# Mutational analysis of a nanobody against an AIG2-like domain

The target is the gamma-glutamylcyclotransferase AIG2-like domain-containing protein from Micromonosporaceae.

Target sequence: MPMLFSYGTLRDPAVQQATFGRLLTGQGDHLPGYAVTMLEITDPDVLAVSGQTHHPILVETGDEADSVPGAVFELTDDELVAADGYEVDDYYRVLVSLASGIRAWVYVAATP

Parent nanobody sequence, numbered sequentially along the chain: EVQLVESGGGLVQAGGSLRLSCVASGIDIEYHRLAWYRQPPGNERDWVATIVGYLEVYADSVKGRFTVSRDNAKNTLYLQMNSLEPEDTATYYCWDYRSRIWGQGTLVTVSS

In silico complex, binder last:
């Protein structure tokens, strides 16, 4: 069963019900060696449409003192595909090792 | 329909403090990534701060003076602004990264 680490939206029970048709059982965990940082948007066409200049991304820092708190959930393979649909815009997932030793998927930004 | 409504702007003397509010509807802000931006008169919109899960990220120009926070029970994002300077004069906007919605803004004027 794939595991998914979420530090944001997929922790919301309303989102879980809408995306998976059920509530998930999660447990608290941390992602070491990662930090949230800001990616500056430089494409003039994107800037003209949205007006936002900075987008938060999850980046690997290599420093185990850095850590991102969140929760880990067990999903079915079909539910993992549903989560991909929910996170489709700027994100793709990678497999990481959590502080607990659990191996889990986490969504990271698409190419800067 | 997602809406973000800013309030709390006004005239304040340099060195003073002000707290801005952004009331959200149509989303649960606990699980969203949210930002404050500001637009000084005659200038482009500048990023101020972003909140992602339990993490806060600030522009260098406001770090140590401004604090972003949220009250999930009121579905409200806050920006606490301390040690205000005339250069902080701007219209302040809140932004939700997932819905890609701006509020209408609230004007802050810092006098010397």

All structures and all changes in binding described here are computed, not measured.

## 1. G53L+V57T

The mutant G53L+V57T is predicted to impair binding severely. In the parent sequence, both residues belong to CDR2: V57 rests against target M38, while G53 makes only slight contact with target Y7. The model finds no reliable placement for the mutant, so its new contacts cannot be read. Leucine adds bulk where glycine has no side chain, which may be disruptive, but the two mutations are not separated. The parent sequence is unchanged.

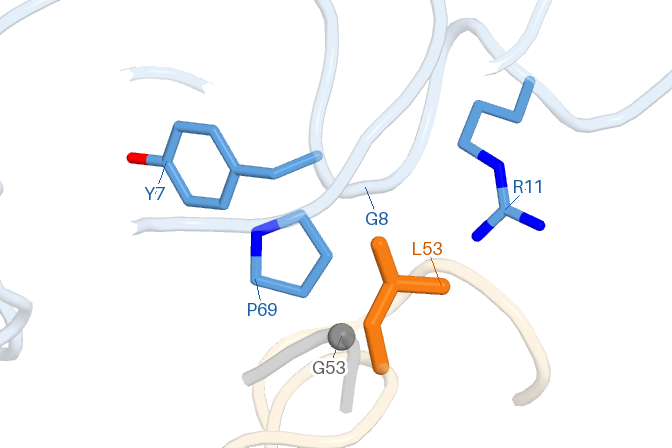
Close-up of G53L laid onto the parent pose, with the old side chain in gray, the new one in orange and target residues Y7, G8, R11 and P69 in blue. Throughout, dashed lines are the polar contacts of just the one model drawn; some don't hold up in repeat predictions, and the text doesn't count them.

## 2. Y31T+T50I

With Y31T+T50I, predicted binding is far weaker. Y31, in CDR1, lies against target R11, D12 and P13; T50, in CDR2, touches target M38 and P56. No dependable pose emerges for the mutant. Threonine is much smaller than tyrosine and has no ring, so it probably cannot cover the same surface, although T50I may share the blame. The parent sequence stays as it was.

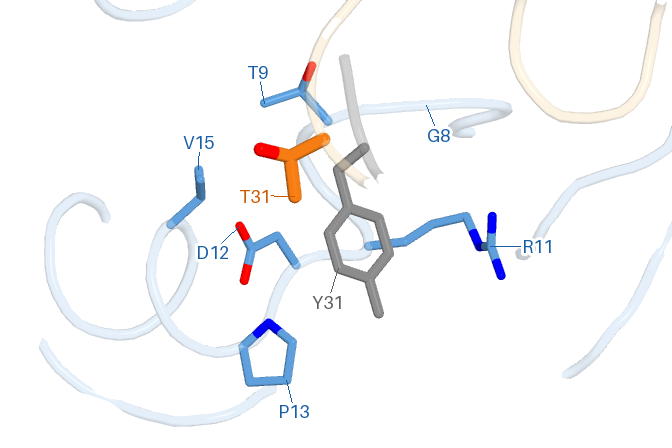
Close-up of Y31T laid onto the parent pose, beside target residues G8, T9, R11, D12, P13 and V15.

## 3. Y31R

The single mutation Y31R is predicted to be very harmful. It replaces the same CDR1 tyrosine, which covers target R11, D12 and P13, with a long, positively charged side chain. The binding pose is again unresolved. A likely reason is repulsion, since the arginine would arrive next to target R11, which carries the same charge. The mutation is not carried forward.

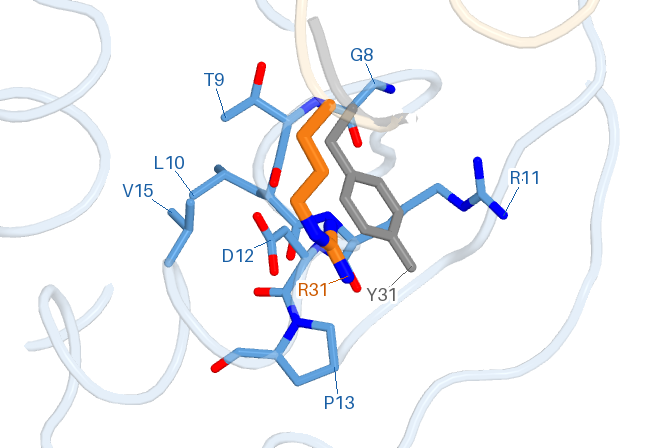
Close-up of Y31R laid onto the parent pose, beside target residues G8, T9, L10, R11, D12, P13 and V15.

## 4. Y31D+R98I

The modelled interaction gets much weaker with Y31D+R98I. Y31 contributes its contacts with target R11, D12 and P13, and R98, in CDR3, lightly touches target T9 and Y86. Neither new residue has contacts that can be trusted in the model. Aspartate lacks the broad aromatic surface of tyrosine, which may matter here, but the effect of R98I cannot be told apart. The parent sequence is retained.

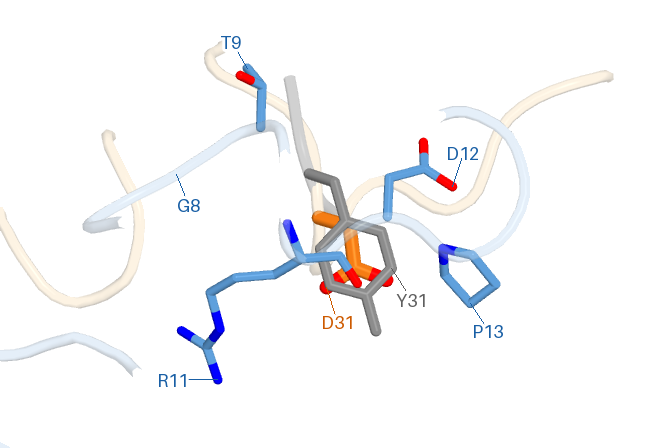
Close-up of Y31D beside target residues G8, T9, R11, D12 and P13.

## 5. H32S+Y54D

The mutant H32S+Y54D is predicted to improve binding. H32, in CDR1, has no lasting contact with the target, and S32 only grazes target T9. Y54, in CDR2, lies against target P69, whereas D54 touches that proline lightly. The contacts therefore shrink rather than grow and do not explain the gain, nor is it clear which mutation supplies it. Both are carried forward in the new parent sequence.

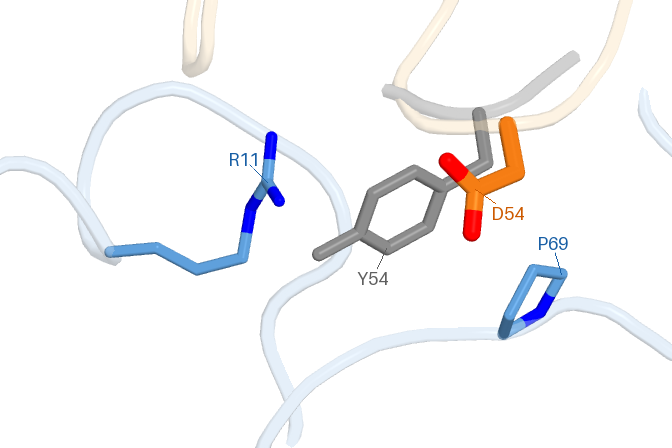
Close-up of Y54D beside target residues R11 and P69.

## 6. D28T

D28T is predicted to strengthen binding. In the parent sequence, the CDR1 residue D28 sits near target D12, placing two negative charges close together. T28 makes only slight contact with D12, but it is neutral. Relief of this repulsion is the probable reason for the gain, as no substantial new contact appears. The mutation joins H32S and Y54D in the parent sequence.

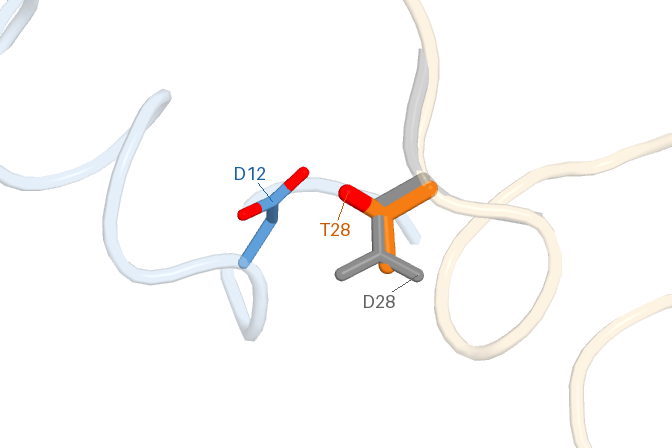
Close-up of D28T beside target residue D12.

## 7. Y31R

Y31R, now tested in the improved parent sequence, is predicted to impair binding severely. This time the model gives a readable pose. R31 still lies against target R11 but loses the tyrosine's contacts with target D12 and P13. Elsewhere, binder R33 forms a salt bridge with target E87 and packs against target Y91, and binder D54 pairs with target R11. These gains do not compensate, plausibly because R31 and target R11 repel each other. The parent sequence is kept.

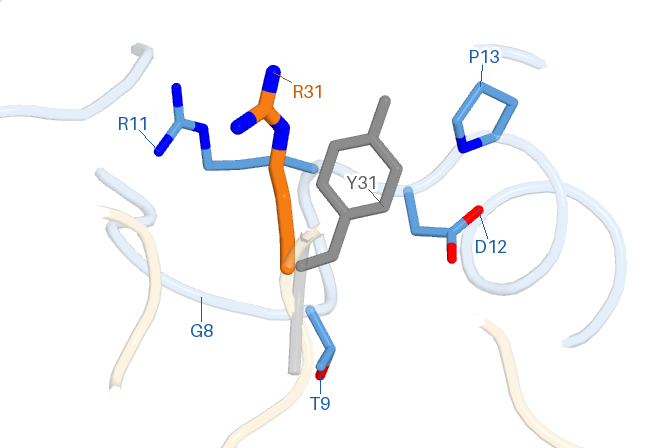
Close-up of Y31R beside target residues G8, T9, R11, D12 and P13.

## 8. D54S

For D54S, predicted binding is much weaker. D54, in CDR2, contacts target P69 in the parent sequence; S54 cannot be placed with confidence. Serine is polar but uncharged, so the mutant gives up a negative charge that could attract the nearby target R11. As the only change, D54S shows that the predicted loss comes from this position. Aspartate remains in the parent sequence.

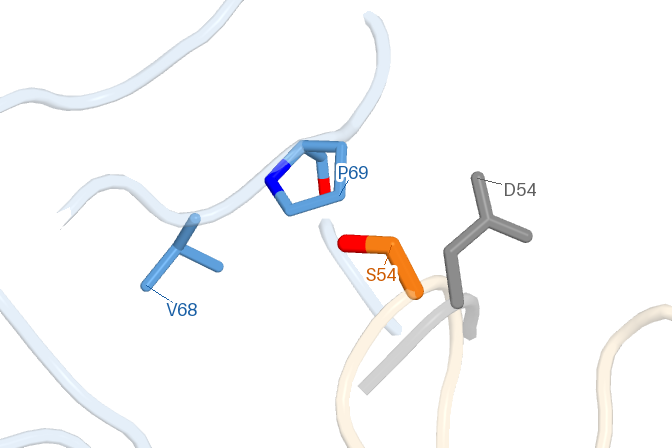
Close-up of D54S laid onto the parent pose, beside target residues V68 and P69.

## 9. Y31K

The mutation Y31K is predicted to weaken binding greatly. K31 stays against target R11 and gains a backbone-to-backbone hydrogen bond with target T9, but the contacts with target D12 and P13 disappear. Other residues adjust: T28 packs against target D12, R33 forms a salt bridge with target E87, and Y97 bonds to the backbone of target H54. Lysine, like arginine, brings a positive charge towards target R11, which probably outweighs these additions. The parent sequence does not change.

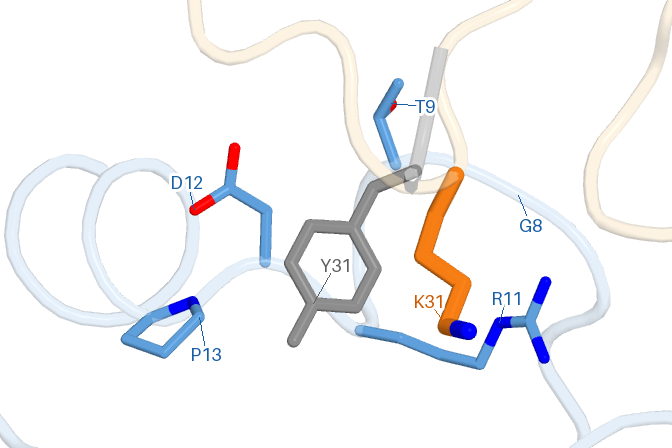
Close-up of Y31K beside target residues G8, T9, R11, D12 and P13.

## 10. Y31L+G53N

The mutant Y31L+G53N is predicted to be strongly harmful. L31 keeps contact with target R11 and D12 and gains a backbone hydrogen bond with target T9, but no longer reaches target P13. N53 hydrogen-bonds to target R11 and to the backbone of target P69, where G53 had only light contact with target Y7 and R11. Leucine is hydrophobic but not aromatic, which may explain part of the loss; the contribution of G53N remains unknown. Neither mutation is kept.

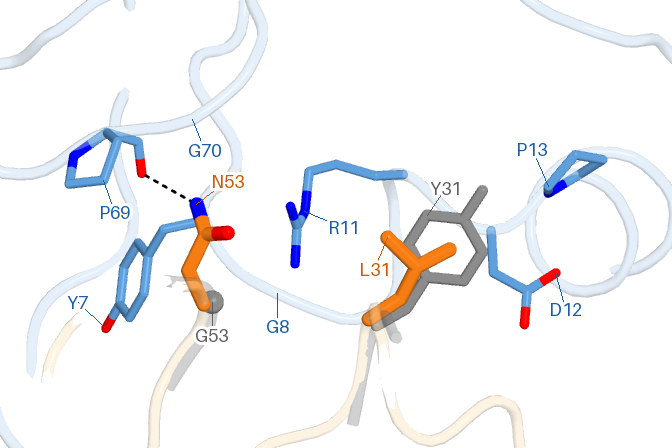
Close-up of Y31L and G53N beside target residues Y7, G8, R11, D12, P13, P69 and G70.

## 11. T28D+V57T

With T28D+V57T, predicted binding is weaker. T28D restores the aspartate close to target D12. At position 57, valine packs against target V36 and M38, while threonine keeps only M38. Y97 gains a hydrogen bond to the backbone of target H54, yet this does not rescue the mutant. Renewed repulsion between the two aspartates is a likely contributor, though V57T may also cost binding. The parent sequence retains T28 and V57.

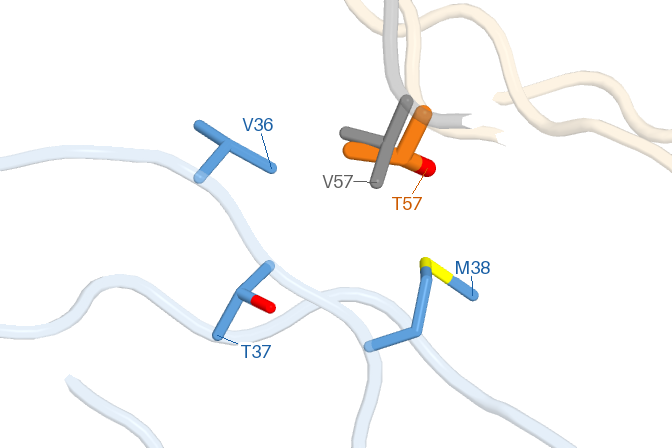
Close-up of V57T beside target residues V36, T37 and M38.

## 12. T28S+R33V+R100Q

The triple mutant T28S+R33V+R100Q is predicted to impair binding. S28 touches target D12 as lightly as T28 does. R33V loses a hydrogen bond to target Y91 and leaves slight contact with target T9 and P56. R100Q, in CDR3, loses a hydrogen bond to target S50 and barely reaches target Q52. The removal of two positively charged side chains may account for the decline, but the mutations cannot be ranked against one another. All three are dropped.

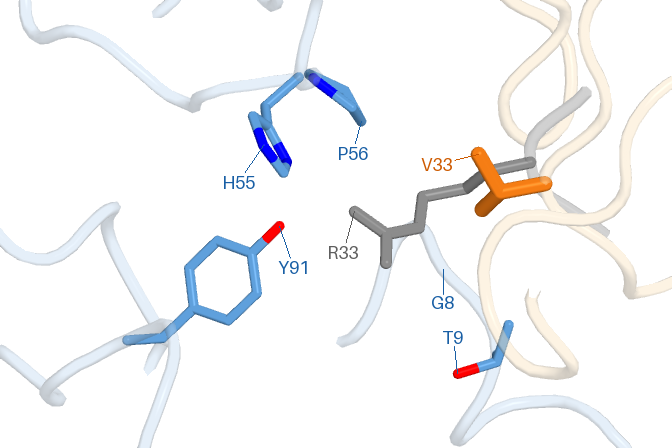
Close-up of R33V beside target residues G8, T9, H55, P56 and Y91.

## 13. G53P+R100Y

For G53P+R100Y, the modelled interaction gets much weaker. P53 gains packing against target Y7 and G8, and Y100 packs against target S50 in place of the arginine's hydrogen bond. Meanwhile V52 loses contact with target Y7 and P56, and Y97 loses target H55. Proline is rigid, so it may disturb the neighbouring V52, although R100Y could be equally responsible. The parent sequence is maintained.

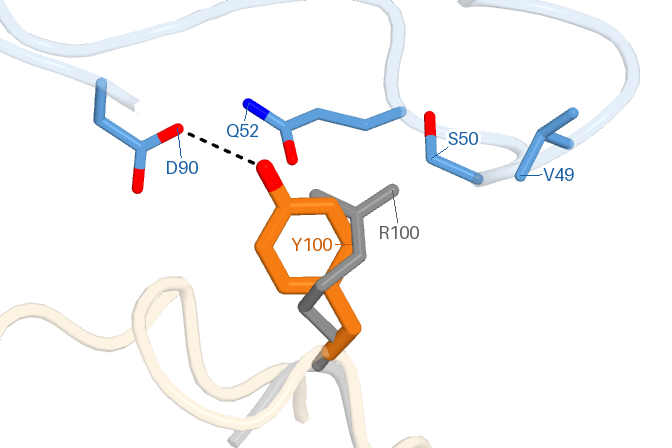
Close-up of R100Y beside target residues V49, S50, Q52 and D90.

## 14. E30N+L55I

E30N+L55I is predicted to be helpful. In CDR1, E30 only brushes target R11, whereas N30 hydrogen-bonds to target D12 and packs against it. In CDR2, I55 keeps the leucine's contacts with target V36, V68 and P69 and adds target Y7. Isoleucine is as hydrophobic as leucine, which probably lets it hold this nonpolar patch. D54 also pairs with target R11, but the source of the gain is not isolated. Both mutations enter the parent sequence.

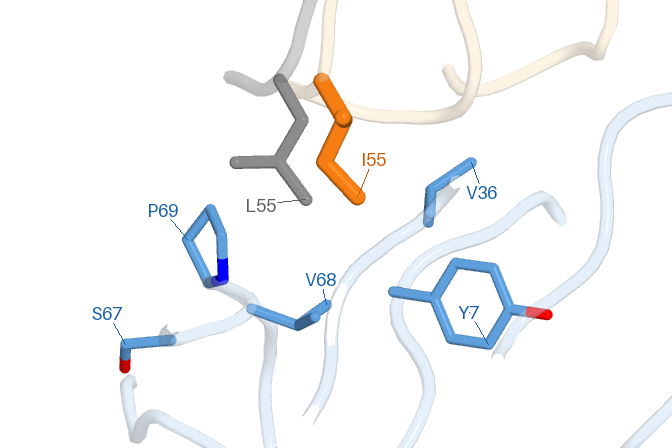
Close-up of L55I beside target residues Y7, V36, S67, V68 and P69.

## 15. T28D+Y31F+Y97E

The mutant T28D+Y31F+Y97E is predicted to weaken binding severely. D28 has no lasting target contact, and N30 loses its contacts with target D12. F31 still packs against target R11, D12 and P13. In CDR3, Y97 covers target Q52, H55 and P56 and bonds to the backbone of target H54; E97 retains only a hydrogen bond to Q52. Replacing an aromatic ring with a charged group probably hurts there, but three mutations share the result. None is carried forward.

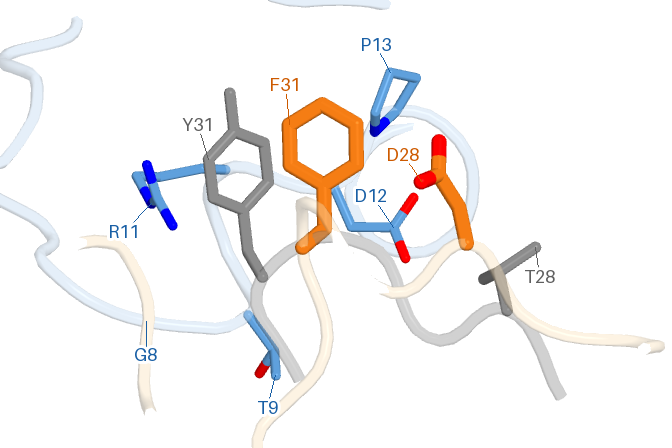
Close-up of T28D and Y31F beside target residues G8, T9, R11, D12 and P13.

## 16. W95Q

W95Q is predicted to be highly harmful. W95, in CDR3, packs against target S50 and Q52. Q95 stays against Q52 and adds a hydrogen bond to it, but gives up S50. R33, V52 and D54 gain contacts, while N30 loses its hold on target D12. The loss of the large aromatic surface is the likeliest cause, since a new hydrogen bond does not make up for it. The parent sequence keeps tryptophan.

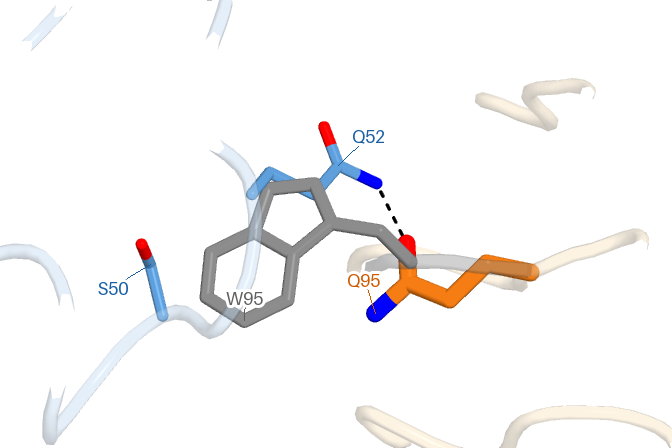
Close-up of W95Q beside target residues S50 and Q52.

## 17. N30E+R33F+V57I

The mutant N30E+R33F+V57I is predicted to improve binding. E30 returns to slight contact with target R11, giving up N30's interaction with target D12. F33 exchanges the arginine's contacts with target Y91 for packing against target Y7 and G8. I57 keeps target V36 and M38 and adds T37. R98 now pairs with target E87 and hydrogen-bonds to target Y86, while the D54 pairing with R11 is lost. The added hydrophobic surface may drive the gain, but no single mutation can claim it. All three are carried forward.

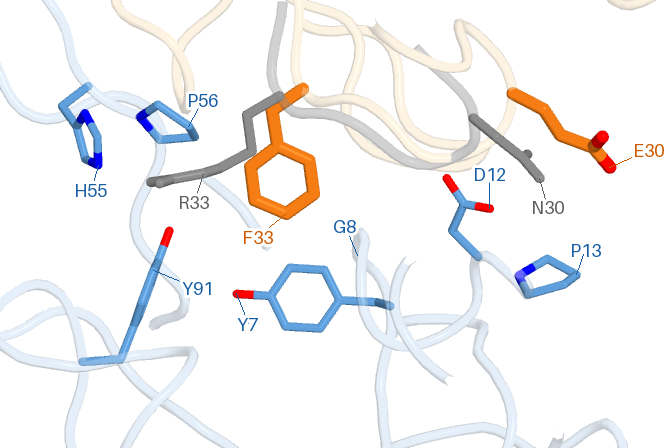
Close-up of N30E and R33F beside target residues Y7, G8, D12, P13, H55, P56 and Y91.

## 18. R100N

R100N is predicted to impair binding. In this parent sequence, the CDR3 residue R100 makes slight contact with target D90; N100 instead lightly touches target S50. W102 gains packing against target G51, without restoring the loss. Asparagine carries no charge, so a favourable attraction to the acidic D90 is probably removed. The parent sequence remains in place.

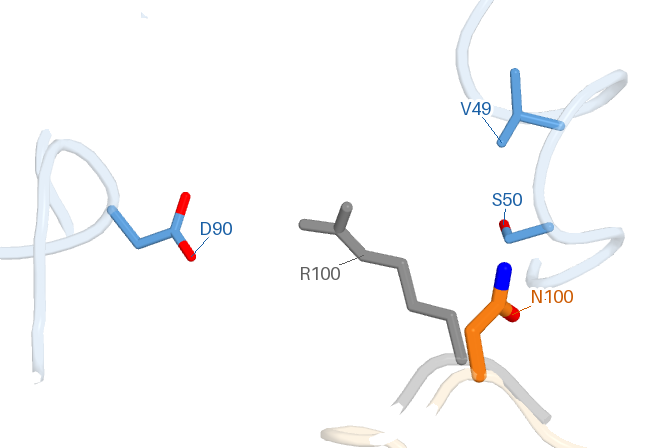
Close-up of R100N beside target residues V49, S50 and D90.

## 19. V52Y

With V52Y, predicted binding is much weaker. V52, in CDR2, packs against target Y7 and P56. Y52 makes more contacts, packing against target Y7, G8 and R11 and hydrogen-bonding to the backbone of Y7 and G8, but it loses P56. F33 shifts from target G8 to P56. The contact changes alone do not explain so large a loss; the bulk of tyrosine may strain a site that fits valine. The mutation is rejected.

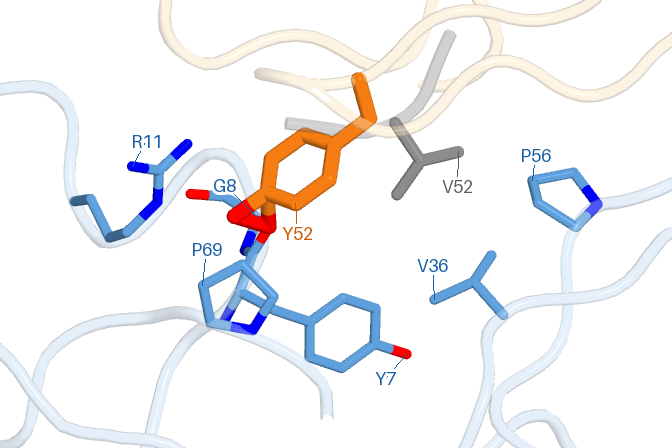
Close-up of V52Y beside target residues Y7, G8, R11, V36, P56 and P69.

## The final sequence

The best design is therefore the parent sequence established by N30E+R33F+V57I. It differs from the starting nanobody by D28T, H32S, R33F, Y54D, L55I and V57I; position 30 has returned to glutamate. Its predicted binding is far stronger than that of the start, and its interface is modelled with confidence.

Final sequence: EVQLVESGGGLVQAGGSLRLSCVASGITIEYSFLAWYRQPPGNERDWVATIVGDIEIYADSVKGRFTVSRDNAKNTLYLQMNSLEPEDTATYYCWDYRSRIWGQGTLVTVSS

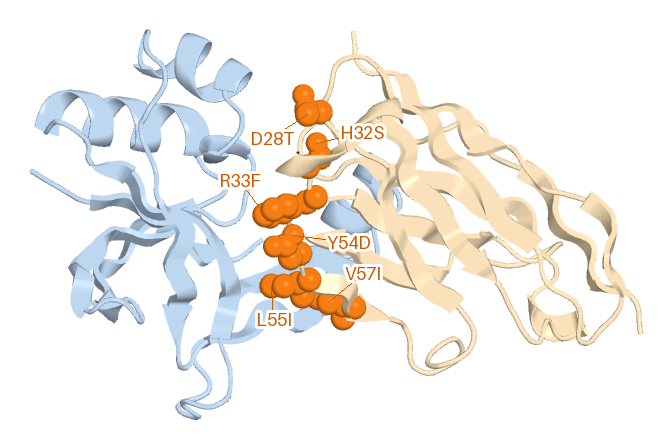
The whole final complex, with the target in pale blue, the binder in pale orange and the side chains that differ from the start as orange spheres.

## What this target wants from a binder

The predictions favor a large aromatic residue at binder position 31, against target R11, D12 and P13. Arginine and lysine fail there as single mutations, and positive charge beside R11 is best avoided. Threonine, aspartate, leucine and phenylalanine also appear only in weaker mutants, but always with other changes, so the value of the tyrosine hydroxyl is unresolved. Tryptophan at 95, facing target Q52, is similarly favored over glutamine. Tyrosine at 97 is supported less firmly, because glutamate was tested only in combination.

Charge matters around the edges. Near target D12, position 28 favors neutral threonine over aspartate. Aspartate at 54 is preferred to serine, and arginine at 100 to asparagine, consistent with the nearby target charges of R11 and D90. R98 pairs with target E87 in the final model, but its importance has not been isolated.

The centre of CDR2 favors compact hydrophobic side chains. Valine at 52 is clearly preferred to tyrosine, even though tyrosine makes more contacts. Isoleucine at 55 and 57 suits the surface formed by target V36, M38, V68 and P69, and phenylalanine at 33 suits target Y7, but these three gains come from combined mutations. Threonine at 57 and any replacement of G53 appear only in weaker mutants, so both call for caution. Position 30 accepts either glutamate or asparagine within improved combinations, leaving its preference open.